Side-chain chemistry of a minibinder against a phage portal protein

This site on a phage portal protein posed a mixed chemical problem. Charged side chains, exposed backbone and nonpolar patches shared one surface, so a binder had to cover the greasy parts while compensating any polar groups it stripped of water. All structures and binding changes here were predicted by computation, not observed in experiments.

Target sequence: MSEFSRFMRANKKEKENERYAPTESLCDENGKPLEWEFRHITSAENEEIREKCTIDVQVTGKPNVFRPKLKSSEYAKKMVAASVVYPDLDNAELQDSYGVKRPEELLLEMVDDPGEYNRLCDFVQKFQGFNASFEDKVEEAKN

Starting design, a helical minibinder of 63 residues: GLTPWEQLIKEADKADDQIYDLVVSAGKSEEKAAKLANEIAALMLISPEREGVVERVREALES

This is the structural model for those sequences.
């Protein structure tokens, strides 16, 4: 048996998906809101999304001085959209029915009520449960 | 008014700027300041433990 046998991918436990119905506007044949399926994103996916949502902005009060800053709204939309396994937000037919071409745009069209979107974001925030401590990042400030 | 989520987005954007300024003012590099500010702002959107984070950063920088 390999020294690393228990570390092999086949032995890695996967986190469970969860179901949640984000909008009352999309229902089954009995009028019950359709449940969507959500998955946990990885740390690598989170980092990639954060980097893609970073733009250079002017430092307040310093003309021609720029720094990278996260577009928080774009980050949030992409994180929620990336969490969705079902319905497939990348499905072309579904996107076409709403007149959009990107999964985060489809998300906002499907969950277009601000209250429903707010509750969906709160659900995803709790479900993703990133265990990175704020204290770890606060401590990094010392270095 | 703003929804709770819109208010959270606004809080994260403000915290990003505040943390950047604090870290630069403490003499750290602009690169570190931006990275830390961006990471904390992102955490505010995906973690409920965000209370007082700007002040906690200030205190860490003063210790």
């Amino acid at each position: 048996m390999s020294e690393f046998s228990r570390f092999m991918r086949a032995n890695k436990k996967e986190k469970e998906n969860e179901r949640y119905a984000p909008t009352e506007s999309l229902c089954d044949e009995n009028g019950k809101p359709l449940e969507w399926e959500f998955r946990h994103i990885t740390s690598a996916e989170n980092e990639e999304i954060r980097e893609k949502c970073t733009i250079d902005v002017q430092v307040t009060g310093k003309p021609n001085v720029f720094r990278p800053k996260l577009k928080s709204s774009e980050y949030a939309k992409k994180m929620v959209a990336a969490s969705v396994v079902y319905p497939d937000l990348d499905n072309a037919e579904l996107q076409d029915s709403y007149g959009v071409k990107r999964p985060e745009e489809l998300l906002l069209e499907m969950v277009d009520d601000p209250g429903e979107y707010n509750r969906l974001c709160d659900f995803v925030q709790k479900f993703q449960g990133f265990n990175a401590s704020f204290e770890d990042k606060v401590e990094e400030a010392k270095n | 008014g703003l929804t709770p989520w819109e208010q959270l987005i606004k809080e994260a954007d403000k915290a990003d700027d505040q943390i950047y300024d604090l870290v630069v003012s403490a003499g750290k590099s602009e690169e570190k300041a931006a990275k830390l500010a961006n990471e904390i702002a992102a955490l505010m959107l995906i973690s409920p433990e965000r209370e007082g984070v700007v002040e906690r950063v200030r205190e860490a920088l003063e210790s």

Each mutant was made from and compared with the reference, the best design so far, initially the starting design. A mutation was carried forward only if predicted binding improved.

Ala37Trp changed a residue in the binder's second helix that only grazed target Arg67. For this variant, the predicted strength of binding shrank sharply. No reliable bound arrangement emerged, so there were no new contacts to interpret; the bulky indole probably lacked room.

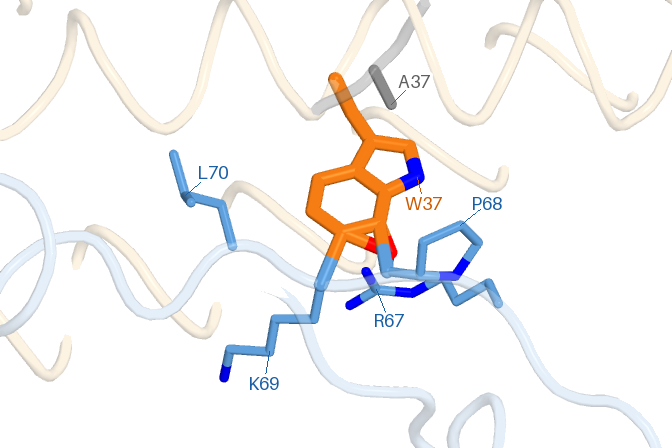
Ala37Trp, with the old side chain gray, the new one orange, and target Arg67, Pro68, Lys69 and Leu70 blue. Each close-up shows one of several predicted models, with close polar atoms joined by dashes; the description keeps to bonds found in a majority of the models.

Asp17Ala, in the first helix, removed a carboxylate that formed salt bridges with target Arg67 and Lys69. This form of the binder was predicted to grip the target far less tightly. Alanine merely brushed Arg67, suggesting that the position needed a side chain able to engage both basic residues.

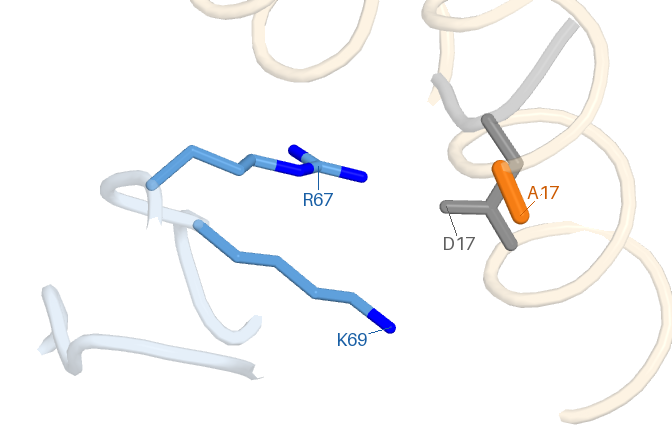
Asp17Ala with target Arg67 and Lys69.

Asp17Glu lengthened the same salt-bridging side chain by a methylene group. The computed binding call was essentially no change. Glutamate still paired with target Arg67 and Lys69, whose flexible side chains presumably accommodated the extra length. The reference kept aspartate.

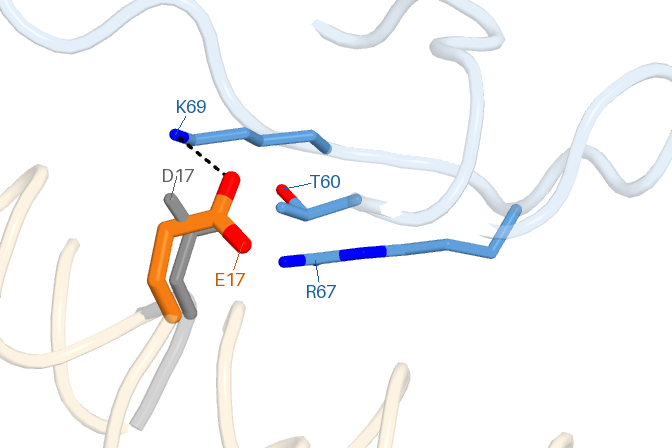
Asp17Glu with target Thr60, Arg67 and Lys69.

Arg56Phe, in the third helix, replaced a residue that formed a salt bridge with target Glu135 and lay against Val138. Modelling suggested roughly unchanged binding. The ring rested on target Phe134, Glu135 and Val138, so added nonpolar contact may have offset the lost charge pair.

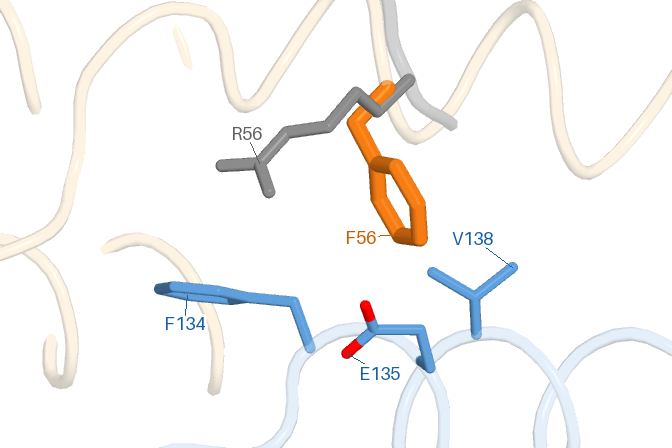
Arg56Phe with target Phe134, Glu135 and Val138.

Ala42Ile enlarged a second-helix residue nestled against target Arg50 and Tyr75. The binder bearing it was predicted to stick worse than the reference. Isoleucine touched target Leu70 and Tyr75, while binder Trp5 lost contact with target Ala76 and Cys121 and its hydrogen bond to Asn118. The branched side chain may have pushed the binder out of position.

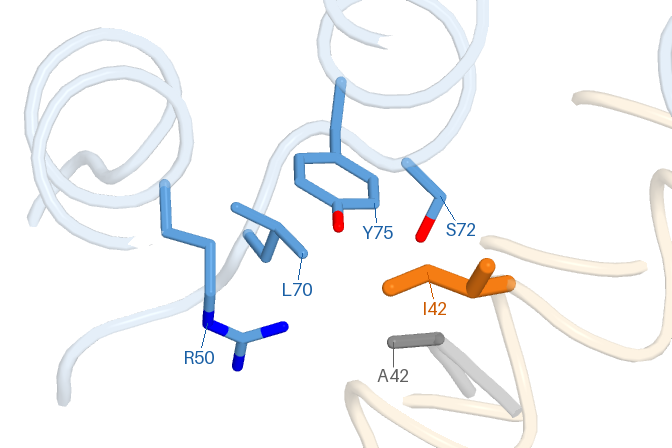
Ala42Ile with target Arg50, Leu70, Ser72 and Tyr75.

Ile9Ser put a small polar residue in the first helix, where isoleucine leaned on target Ser72 and Ser73. The modelled strength of binding shrank. Serine scarcely reached Ser73, and the hydrogen bonds from binder Trp5 to target Asn118 and binder Met44 to target Gln125 disappeared. It probably filled too little of the space.

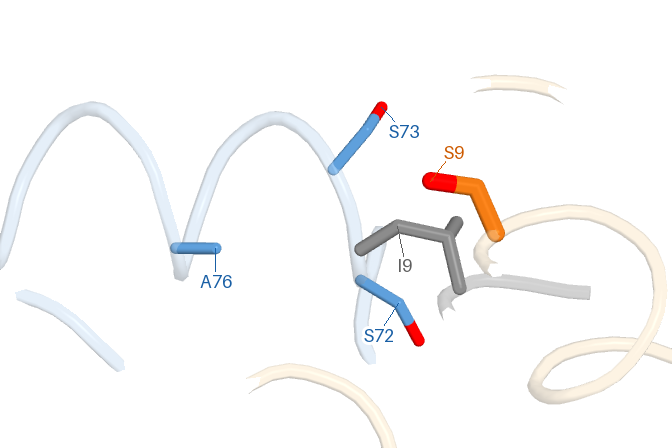
Ile9Ser with target Ser72, Ser73 and Ala76.

Ile9Phe instead placed an aromatic ring where isoleucine had met those serines. This form was predicted to grip less tightly. Phenylalanine touched target Ser73 and Ala76 but left Ser72, and the same Trp5 and Met44 hydrogen bonds vanished. Together, the position 9 mutants suggested that shape mattered, and that nonpolar bulk alone was insufficient.

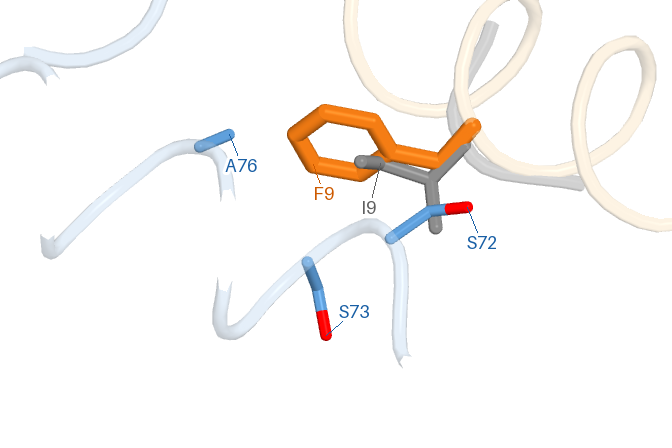
Ile9Phe with target Ser72, Ser73 and Ala76.

Asn38Gln extended a second-helix amide that hydrogen-bonded to the backbone of target Pro68 and Leu70 and lay against Lys69 and Leu70. The predicted call on binding was little or no change. Glutamine bonded to target Thr54 instead, and this new partner may have compensated for those it left.

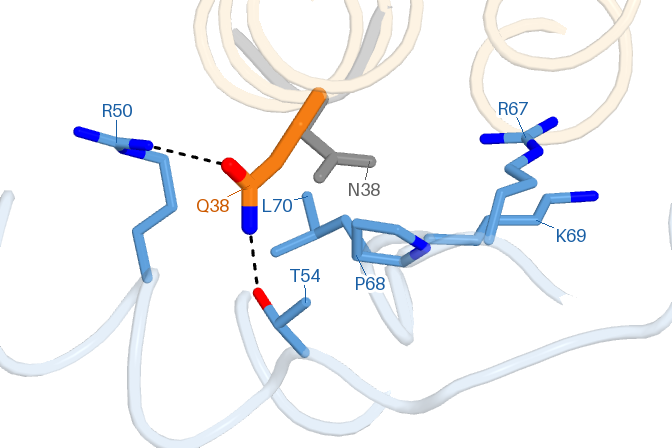
Asn38Gln with target Arg50, Thr54, Arg67, Pro68, Lys69 and Leu70.

Ala34Val added branching where the second helix met target Pro68. The calculation suggested poorer binding. Valine touched both Arg67 and Pro68 of the target, but binder Asn38 lost its hydrogen bond to the Pro68 backbone, and the Trp5 and Met44 bonds also went. Extra bulk apparently disturbed a close fit.

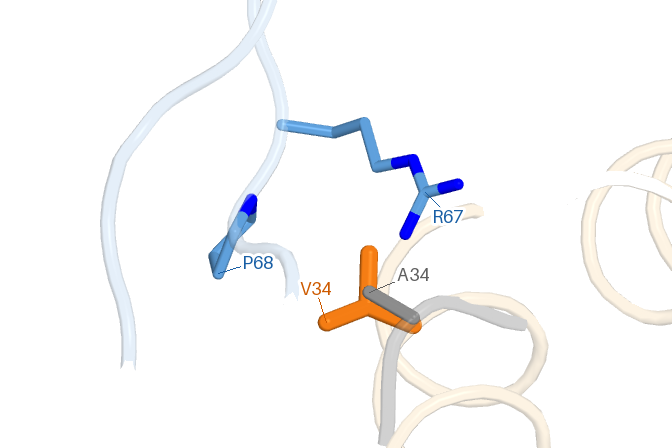
Ala34Val with target Arg67 and Pro68.

Tyr20Asp exchanged a first-helix ring lying on target Val59 and Arg67 for a short carboxylate. This binder was predicted to stick far worse than the reference. It could not be placed on the target with confidence. A negative charge near arginine was probably no substitute for the ring's broad surface.

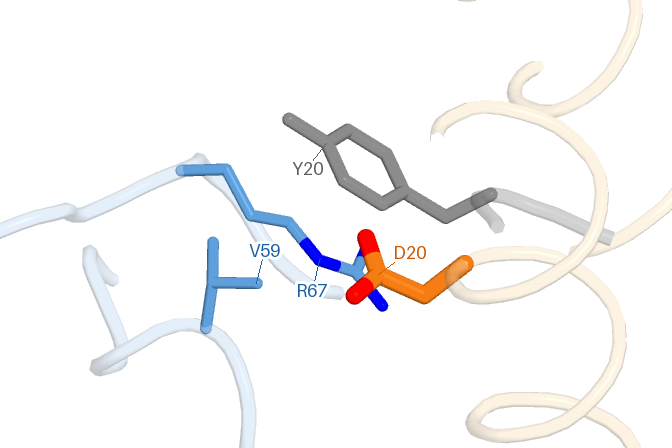
Tyr20Asp, overlaid on the reference pose, with target Val59 and Arg67.

Leu45Asn changed a second-helix residue that contacted target Ser72 and Tyr75 and made a backbone hydrogen bond to Gln125. For this variant, computed binding strength fell. Asparagine bonded to target Ser72 and touched Ser73, but left Tyr75 and Gln125, while binder Trp5 lost much of its contact. The new polar bond seemingly could not replace leucine's nonpolar fit.

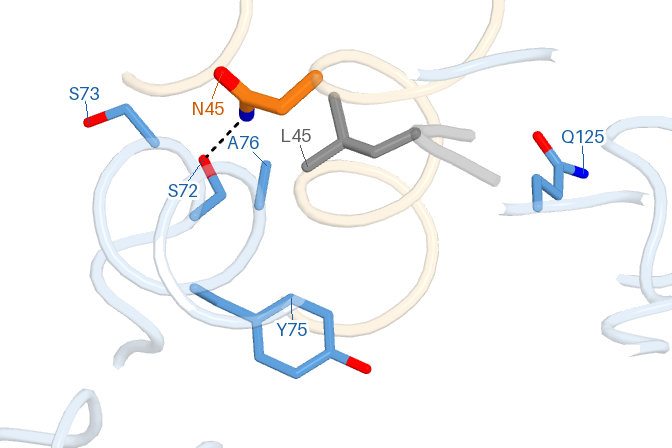
Leu45Asn with target Ser72, Ser73, Tyr75, Ala76 and Gln125.

Met44Ser shortened the neighboring residue, which rested on target Phe134 and bonded through its backbone to Gln125. This form was expected to grip less tightly. Serine hardly reached Phe134, the backbone bond was lost, and binder Trp5 again shed contacts. Methionine's long nonpolar chain probably helped seat the helix.

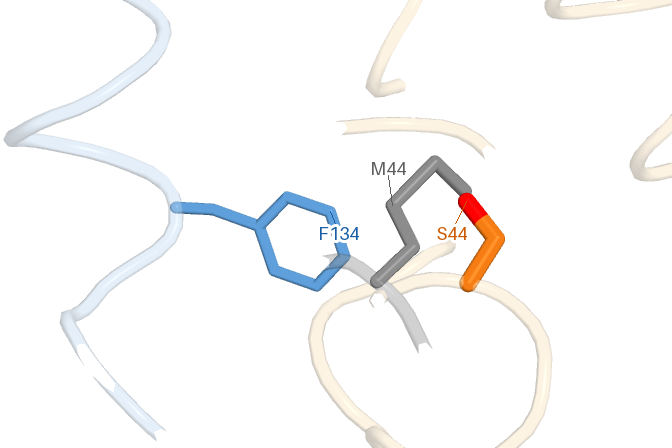
Met44Ser with target Phe134.

Ile46Tyr, at the end of the second helix, replaced a side chain touching target Tyr75 and Phe130. The predicted binding call was a large gain, and this mutant became the reference. Tyrosine kept those contacts, reached target Met79 and Gln125, and formed a backbone-to-backbone hydrogen bond with Phe130. Fuller occupation of this largely nonpolar patch, with the backbone pairing, likely outweighed the loss of the Trp5 and Met44 hydrogen bonds.

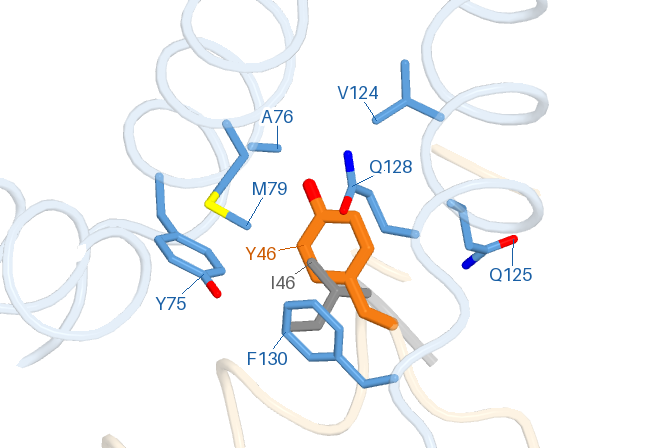
Ile46Tyr with target Tyr75, Met79, Gln125, Phe130 and their neighbors.

Tyr46Met swapped that ring, set against target Tyr75, Met79, Gln125 and Phe130, for a flexible thioether chain. Modelling suggested better binding, and methionine was carried forward. It touched target Gln128 in place of Gln125, retaining the other contacts and the backbone pairing. Binder Trp5 regained its bond to target Asn118, while binder Thr3 and Pro4 met target Pro114 and Asn118, respectively. Reach thus seemed more important than aromaticity, and flexibility may have let the first helix settle.

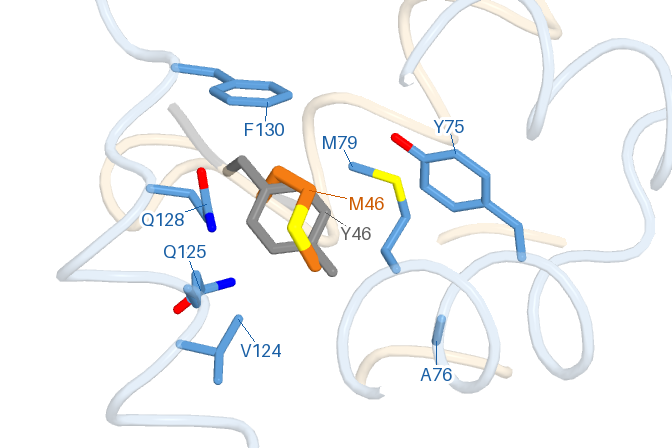
Tyr46Met with target Tyr75, Met79, Gln128, Phe130 and their neighbors.

Asp16Asn neutralized a first-helix residue that formed a salt bridge with target Arg67 and lay against Lys69. The binder bearing it was predicted to stick better than the reference, which it replaced. Asparagine hydrogen-bonded to Arg67 and still touched Lys69, while binder Ile9 gained contact with target Ala76 and binder Ala60 with target Val138. A neutral amide may have cost less to desolvate and eased repulsion from binder Asp17.

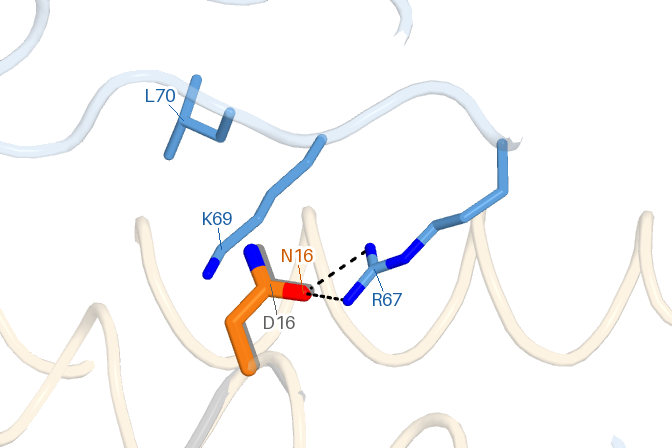
Asp16Asn with target Arg67, Lys69 and Leu70.

Asp17Trp replaced the carboxylate bridging target Arg67 and Lys69 with an indole. The predicted strength of binding persisted at about the same level, so aspartate stayed. Tryptophan spread across target Val57, Val59, Arg67 and Lys69, and binder Asp13 formed a salt bridge with Lys69. Broad contact and a neighboring charge apparently compensated in a way that alanine had not allowed.

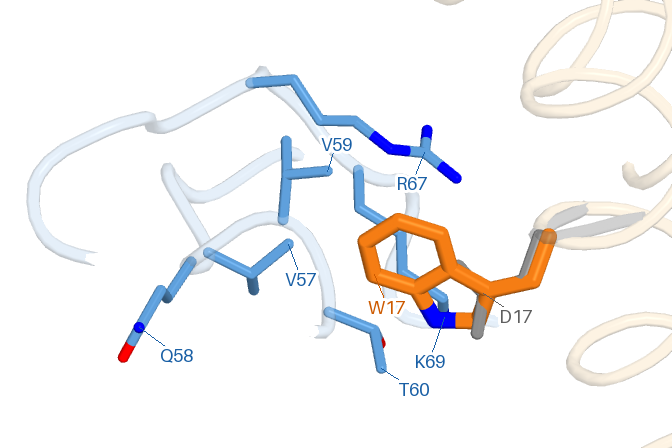
Asp17Trp with target Val57, Val59, Arg67, Lys69 and their neighbors.

The best design overall carried Asp16Asn and Ile46Met, the latter reached by way of tyrosine. It was predicted to bind far better than the starting design, with a confidently modelled interface.

Final sequence: GLTPWEQLIKEADKANDQIYDLVVSAGKSEEKAAKLANEIAALMLMSPEREGVVERVREALES

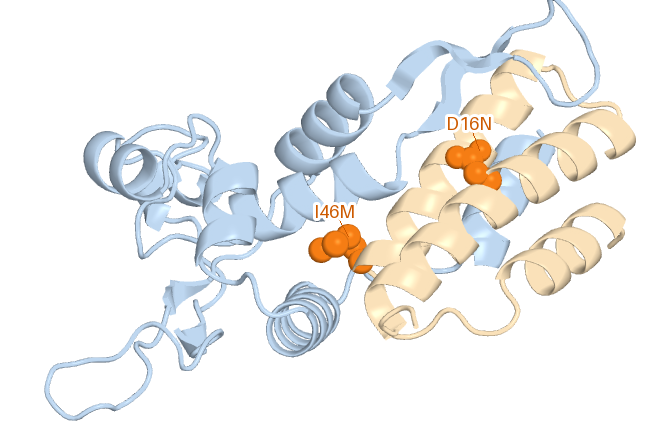
The final complex, with the target pale blue, the binder pale orange, and the side chains introduced by Asp16Asn and Ile46Met as orange spheres.

For this target, the predictions favored a long, largely nonpolar side chain at binder position 46, preferably methionine, reaching target Tyr75, Met79 and Phe130 while its backbone paired with Phe130. Nearby, binder Met44 and Leu45 were preferred to the polar replacements tried. Around target Arg67 and Lys69, the favored binder offered a neutral amide at 16, tyrosine at 20, and either a carboxylate or a broad ring at 17. Binder positions 38 and 56 each tolerated a substitute that made alternative contacts.

The changes to avoid, by these predictions, were added bulk at binder alanines 34, 37 and 42, a small polar or large aromatic replacement for Ile9, and cutting back the side chains at 17, 20 or 44.